The target is a cupin type-2 domain-containing protein from Burkholderiales: MDAARKQGQSGAVYDIVSRVRLVEERNYRVTQITMQGDQRSPWHVHTEIEDLFYITAGVLRITQHNPPETREIHAGESFSIQAKRPHFIEVADKRTVSFLLIQGYGQCDFNVVEDPNQPMTNGDT

The starting binder is an antibody Fv: VH: QVQLVESGPALVKPTQTLTLTCSFSGFKGKKYYFNASWIRQPPGKALEWLALISFYGNEHYSSSLKTRLTISKDTSKSQVVLTMTNMDPVDTATYYCARMQADFFTYEDALDLWGRGTLVTVSS VL: QPVLTQPPSASGTPGQRVTISCSGSSSIIMWFSISWYQQVPGTAPKLLIYGMFHRASGVPDRFSGSKSATSASLAISGLQSEDEADYYCAASDDPGGYSLVFGGGTKLTVL

Here is the predicted structure of the unmutated complex.
């Protein structure tokens, strides 16, 4: 991927090395993802589907809320995030992580949300 | 509630540079994760994709028009700007700004919100 | 640059089912989601179907999407006079999903 990305900046610069859609079907999809360094997703939530992560190389750190939870998932391991739980993912050790993301069963969506630990003040800014 | 509004309409002379601004509003106070795209449609002809800028600033261009196009985003002004150089009468078209809802892990490469369009006429 | 091919026109009578095809290389169909747009003359396009199969908000369930190895299809059942419009398919032409290509459009006439 030739996409320009910001390296080493603090704050909300989000990027990945690659994503390859392996399967796109009516009720599920499978994506191969590689991330490196300080890359992370934004906080987000899915309204209907679950995320299943299967790590093929490296270590992925997953942080959820409602309730708060953080896990590191190693190569050969898997982890599921239920619908409606806010979460984000990141590279655990500033190296490289590769994984399959299986999403389903149902209609996929992607809803960015505020960091539940640092909510912005609505209406006052 | 969410809106995209193109600048114009515009009349430009051949060889001039076109600058179009897309203003977006109605987002819930946050400069969230979405991608912005420009599409044009000559009178009576098909839609033609021009460019997209991702939420993290990566720029993507139609291969046939790449040398003439620049897309940029100014999140402080809630604007996306398209510049197209060396305009010619064949570039006369309605120009649309559109949103592609971003998906960090996978893509939804669909333009789910469109502006009303703006007519750009290149005089002969 | 990949090409998406649509028939230039289609027709049907009220109540019928009409399909509009969108053909491309098998790698486009396998790797990238197809979206469908309706454009009533004089207006901006409106998203009908995204992710090959999913109706956009407010789109009646008589619109549906499907795929095969080399093509995608938009189906309109219970055809109505207001369905007379131009229909476009679109797909990404790169694995990241950020570069788009449109089909040439299909003019649907309701007889």
């Amino acid at each position: 991927m030739d996409a320009a990305r910001k390296q080493g900046q603090s704050g909300a610069v989000y990027d990945i090395v690659s994503r390859v859609r392996l399967v796109e079907e009516r009720n599920y999809r499978v994506t191969q993802i590689t991330m490196q360094g300080d890359q992370r997703s934004p906080w987000h939530v899915h309204t209907e589907i679950e995320d299943l992560f299967y790590i093929t190389a490296g270590v992925l750190r997953i942080t959820q809320h409602n309730p708060p939870e953080t896990r590191e998932i190693h190569a050969g391991e898997s982890f599921s995030i239920q619908a409606k739980r806010p979460h984000f993912i990141e590279v655990a050790d500033k190296r490289t992580v590769s994984f399959l993301l299986i999403q389903g069963y149902g209609q996929c969506d992607f809803n960015v949300v505020e960091d539940p630990n640092q909510p912005m003040t609505n209406g006052d800014t | 509630q969410v809106q995209l509004v193109e600048s114009g309409p515009a009349l430009v002379k051949p060889t001039q540079t076109l600058t179009l601004t897309c203003s977006f509003s109605g987002f819930k106070g946050k400069k969230y994760y979405f991608n912005a795209s420009w599409i044009r449609q000559p009178p009576g002809k098909a839609l033609e994709w021009l460019a997209l800028i991702s939420f993290y600033g990566n720029e993507h261009y139609s291969s046939s028009l790449k040398t003439r196009l620049t897309i940029s985003k100014d999140t402080s002004k809630s604007q996306v700007v398209l510049t197209m150089t060396n305009m010619d009468p064949v570039d006369t078209a309605t120009y649309y700004c559109a949103r592609m809802q971003a998906d960090f892990f996978t893509y939804e490469d669909a333009l789910d919100l469109w502006g009303r369009g703006t007519l750009v006429t290149v005089s002969s | 640059q990949p090409v998406l091919t649509q028939p230039p026109s289609a027709s049907g009578t009220p109540g019928q089912r009409v399909t509009i095809s969108c053909s491309g290389s098998s790698s486009i169909i396998m790797w990238f989601s197809i979206s469908w747009y309706q454009q009533v003359p004089g207006t901006a396009p409106k998203l009908l179907i995204y992710g090959m199969f999913h109706r956009a908000s407010g789109v009646p369930d008589r619109f549906s999407g499907s795929k095969s190895a080399t093509s995608a299809s938009l189906a309109i059942s219970g055809l109505q006079s207001e369905d007379e419009a131009d229909y476009y398919c679109a797909a990404s032409d790169d694995p990241g999903g950020y570069s788009l290509v449109f089909g040439g459009g299909t003019k649907l006439t309701v007889l």

The site centers on a pocket lined by target I33, H44, I89, L101 and F110. CDR-H3 reaches into it with VH F105, while VH F104 lies alongside, against target Y14, I16 and M35. Nearby, VH D103 and VH E108 form salt bridges with target R29, and CDR-L2 covers target E24 to R26 and Q107.

Binding has not been measured, and all structures and outcomes here are computed predictions. Antibody residues carry a VH or VL label, and unlabeled residues belong to the target. Numbering runs sequentially along each chain and follows no antibody scheme.

## Step 1: VH D103Y and VL P95I

Swapping in VH D103Y and VL P95I is expected to make little difference, so the starting design stays. The tyrosine keeps the aspartate's contact with F110 but gives up its salt bridge to R29. In CDR-L3, the isoleucine loses the proline's faint contact with R19. As the antibody repositions, VL D94 pairs with R19, which may offset the lost bridge.

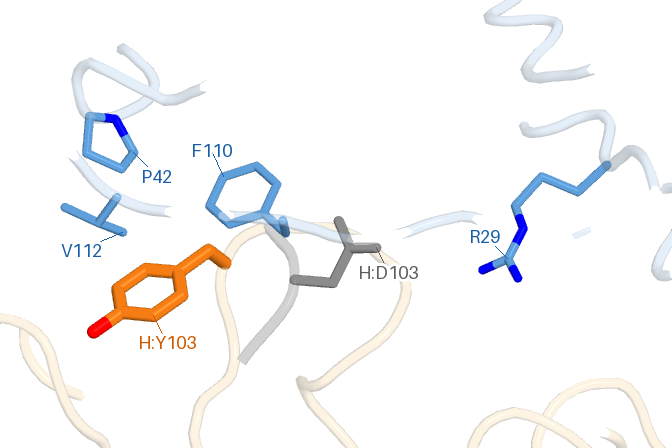
VH D103Y, with the old side chain in gray, the new one in orange, and target R29, P42, F110 and V112 in blue. Throughout, dashed lines are the polar contacts of just the one model drawn; the text counts only contacts that most of the models share.

## Step 2: VH F105Y

The single swap VH F105Y is expected to help, and it is carried forward. The ring still sits among I33, I89, L101 and F110, but the residue now hydrogen-bonds to H44 and reaches H46. Tyrosine probably suits this pocket because it offers a hydroxyl to the histidines while keeping an aromatic ring against the nonpolar walls.

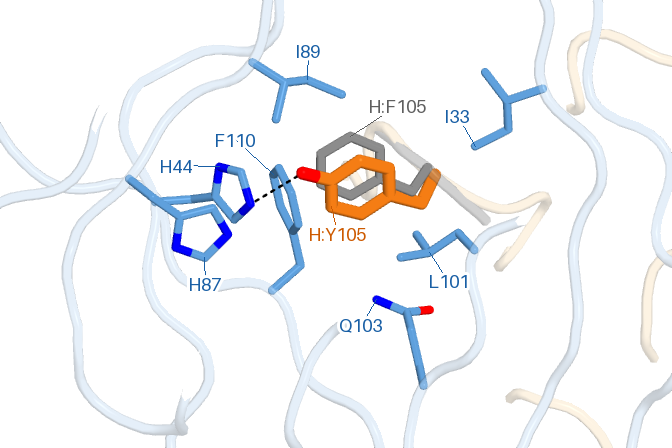
VH F105Y among target I33, H44, I89, L101 and F110.

## Step 3: VH Y107S and VL H54S

Together, VH Y107S and VL H54S are expected to help, and both join the best design so far. The VH tyrosine made backbone-mediated hydrogen bonds with R19 and R21; the serine stays against R19 and hydrogen-bonds to it. VL S54 keeps the histidine's contact with Q107 and adds a hydrogen bond to the C108 backbone. Small polar side chains may fit these spots more closely, though neither swap can be credited alone.

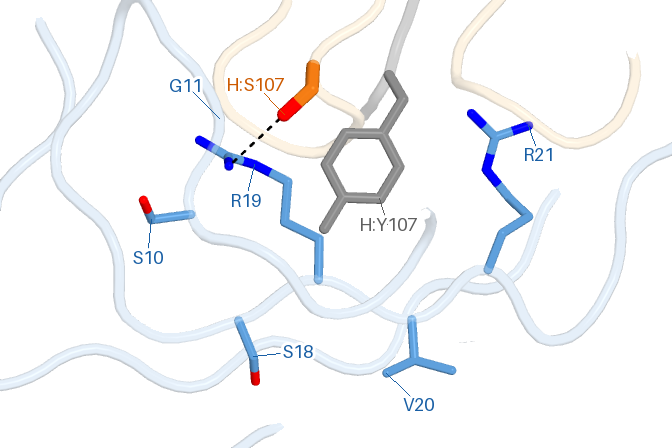
VH Y107S beside target S18, R19, V20 and R21.

## Step 4: VH Y56R and VL R55F

The next pair, VH Y56R and VL R55F, is expected to help and is kept. VH Y56 lay against Y14 and hydrogen-bonded to the R40 backbone, whereas the arginine only skims V13 to D15. The VL swap trades a glancing contact with Q107 for one with R26. These contacts do not explain the gain. It may come from the altered pose, which brings VH F55 onto V13 and VL F53 onto E24.

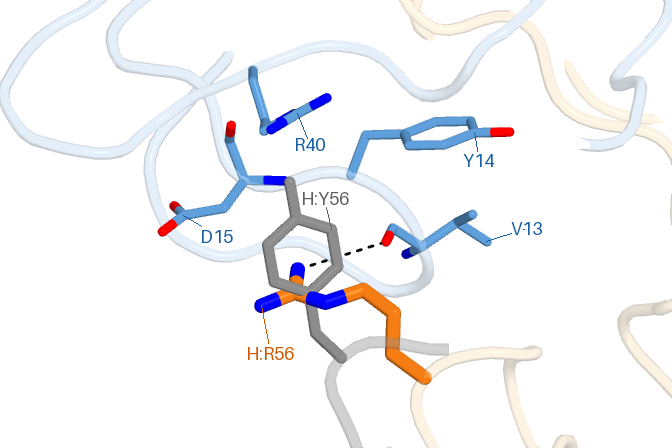
VH Y56R near target V13, Y14, D15 and R40.

## Step 5: VH N58K, VL M30R and VL M52S

Combining VH N58K, VL M30R and VL M52S is expected to help, and all three are retained. VH K58 grazes A12, much as the asparagine did. VL S52 loosens the methionine's contact with E24, while VL R30 comes just within reach of that glutamate from a previously unengaged position. More polar, positive surroundings may suit E24, although the direct contacts are faint. Elsewhere, VH Y33 settles against P42 and VH T106 against R29.

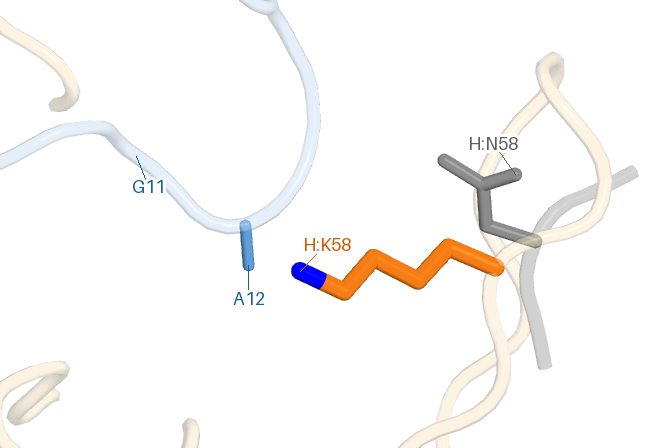
VH N58K next to target G11 and A12.

## Step 6: VH T106E and VL Y50H

VH T106E with VL Y50H is expected to hurt, so neither is kept. The threonine rested on R29 and hydrogen-bonded to R21 through its backbone. The glutamate forms salt bridges with those arginines, but it lies near the negative E24, and VH E108 loses its own bridge to R21. The added acid may therefore just compete for an existing partner. Meanwhile, VL H50 lacks the tyrosine's hydrogen bond to the C108 backbone.

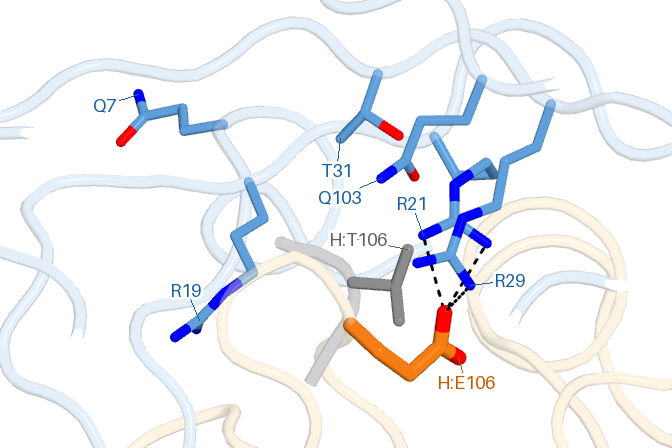
VH T106E with target R19, R21, R29 and T31.

## Step 7: VH F104W and VH T106E

Pairing VH F104W with VH T106E is expected to hurt badly, and both are dropped. The glutamate again bridges to R21 and R29. The tryptophan keeps the phenylalanine's packing partners and adds P42 and a hydrogen bond to the Y14 backbone, but the backbone bond to R19 disappears. VH N35, VH S54 and VH F55 all leave V13. The larger ring may push the antibody out of position, though its effect is not isolated.

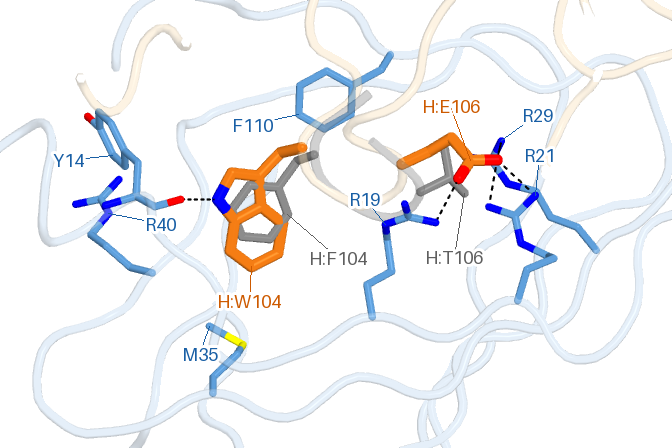
VH F104W and VH T106E amid target Y14, R21, R29, M35 and F110.

## Step 8: VH M100R and VL D94L

The swaps VH M100R and VL D94L are expected to hurt a great deal and are discarded. VH M100 gave V13 a nonpolar partner, while VL D94 touched G11 and hydrogen-bonded to the A12 backbone. Neither replacement keeps a consistent contact, and VH S54 also slips off V13. A looser hold on the G11 to V13 loop is the likely cause.

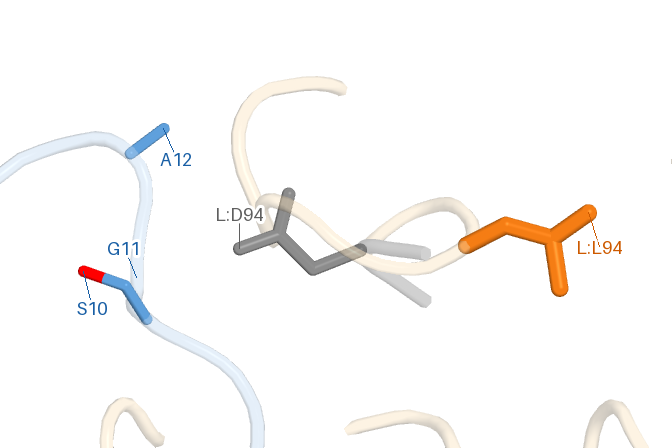
VL D94L beside target S10, G11 and A12.

## Step 9: VH K28N and VL F55Y

Introducing VH K28N and VL F55Y is expected to hurt, so the best design so far stands. The lysine brushed E114, whereas the asparagine meets M120. VL Y55 rests against Q107 without the backbone hydrogen bond that VL F55 made there. Indirect losses may matter too, since VH E108 parts from R29 and VH S54 from V13.

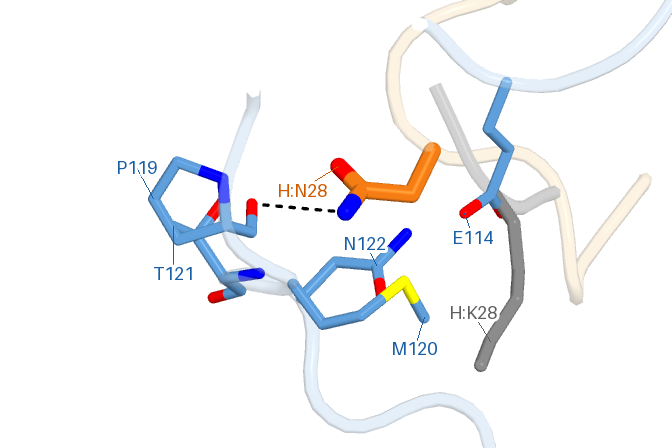
VH K28N near target E114 and M120, with the old binder laid onto the new pose.

## Step 10: VL F53I and VL S54E

In CDR-L2, VL F53I and VL S54E are expected to hurt, and they are set aside. The phenylalanine spanned E24, E25 and R26, but the isoleucine reaches only E24. The glutamate gives up the serine's contacts with Q107 and C108 and lands near E24. Lost coverage and repulsion between acids could both contribute.

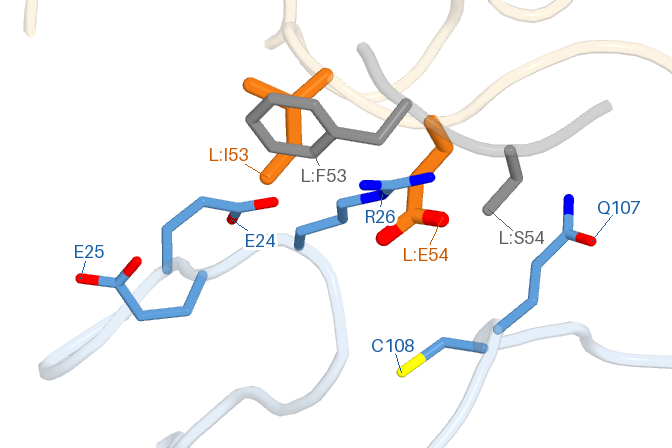
VL F53I and VL S54E with target E24, E25, R26, Q107 and C108.

## Step 11: VL W31V and VL P95W

Little change is expected from VL W31V and VL P95W, and neither is adopted. The valine loses the tryptophan's contact with K6, while VL W95 finds Q9 where the proline had no regular partner. These changes may cancel out, or contacts this close to the target's N-terminus may count for little.

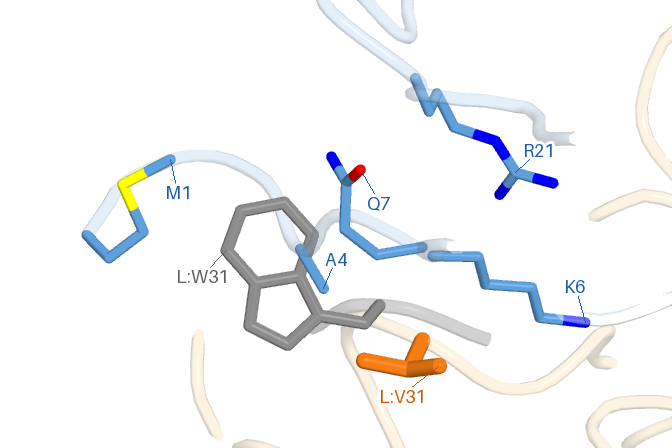
VL W31V near target M1, A4, K6, Q7 and R21.

## Step 12: VH Y33M and VL F32Y

VH Y33M and VL F32Y are expected to be roughly neutral, leaving the best design so far unchanged. Methionine covers P42 and V112 as the tyrosine did and also reaches Y14, which suggests that this patch accepts nonpolar bulk without a ring. VL Y32 just brushes R21, where the phenylalanine made no lasting contact.

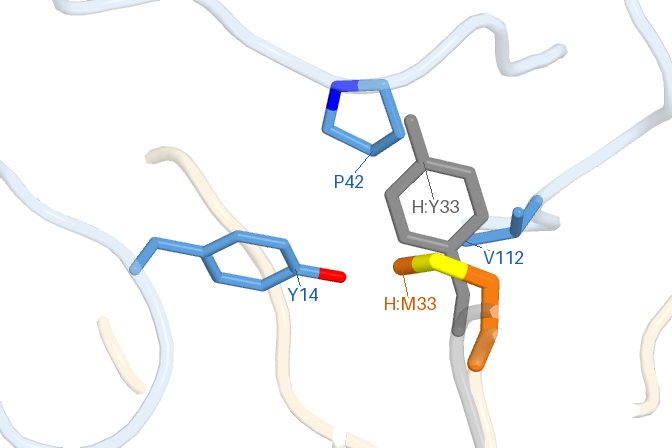
VH Y33M against target Y14, P42 and V112.

## Step 13: VH Y105E and VL R30K

Making the swaps VH Y105E and VL R30K is expected to hurt severely, so both are rejected. The glutamate hydrogen-bonds to H44 and H46, but it loses the ring's contacts with I33 and I89 and sits near the acidic D51. Burying that charge probably costs more than the hydrogen bonds return. The VL swap exchanges a faint contact with E24 for faint ones with R21 and L22.

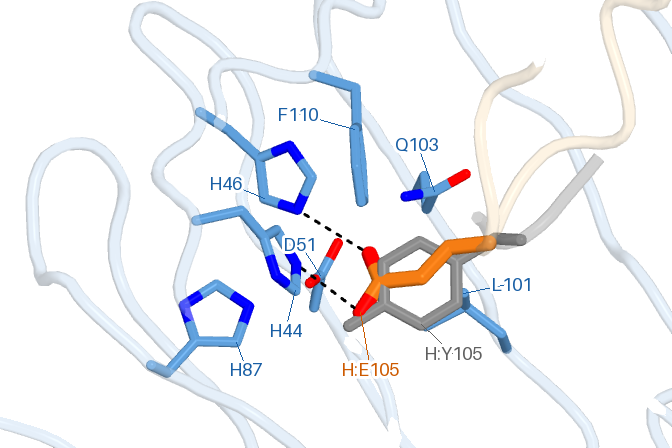
VH Y105E among target H44, H46, D51, L101 and F110.

## Step 14: VL W31N and VL F32Y

No real change is expected from VL W31N with VL F32Y, and the pair is not kept. The asparagine leaves K6 and only grazes R5 and R21, while the tyrosine again brushes R21. As in step 12, VL Y50 loses its hydrogen bond to C108 at no evident cost, so that bond appears dispensable.

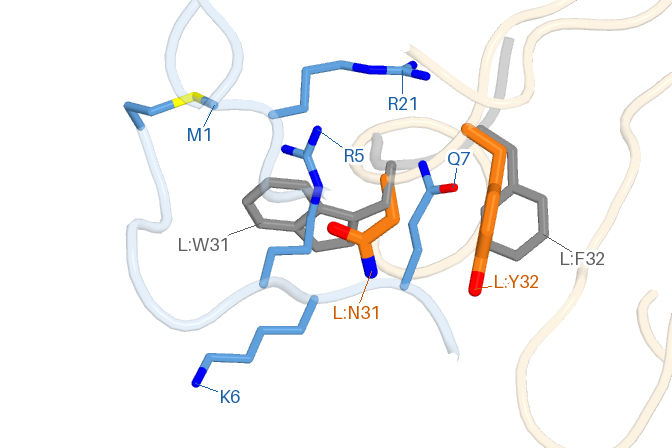
VL W31N and VL F32Y near target R5, K6, Q7 and R21.

## The resulting design

The best design overall comes from step 5: VH: QVQLVESGPALVKPTQTLTLTCSFSGFKGKKYYFNASWIRQPPGKALEWLALISFRGKEHYSSSLKTRLTISKDTSKSQVVLTMTNMDPVDTATYYCARMQADFYTSEDALDLWGRGTLVTVSS VL: QPVLTQPPSASGTPGQRVTISCSGSSSIIRWFSISWYQQVPGTAPKLLIYGSFSFASGVPDRFSGSKSATSASLAISGLQSEDEADYYCAASDDPGGYSLVFGGGTKLTVL

It carries VH Y56R, VH N58K, VH F105Y, VH Y107S, VL M30R, VL M52S, VL H54S and VL R55F. Together these swaps are expected to help greatly relative to the start, and the interface is predicted with confidence.

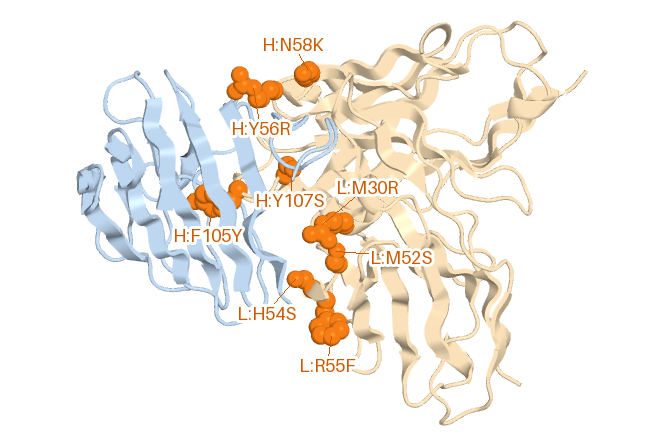
The whole final complex, with the target in pale blue, the binder in pale orange and the side chains that differ from the start as orange spheres.

## What this target wants

The predictions favor an aromatic pair in CDR-H3: VH F104 against Y14, I16 and M35, and VH Y105 in the pocket, hydrogen-bonded to H44. That tyrosine is the only gain traced to a single swap.

Around this core, they favor nonpolar cover for V13 from VH F55 and VH M100, and an acid, VH E108, paired with R21 and R29. The small hydroxyl residues VH T106, VH S107 and VL S54 suit the polar surroundings, and the ring of VL F53 spans E24 to R26. VH Y33, VL W31, VL F32 and VL P95 appear to tolerate change.

The predictions disfavor an acid in the pocket near D51, further acids near E24, a bulkier ring in place of VH F104, and swaps that release the G11 to V13 loop. Each of these cautions is inferred from swaps made in pairs.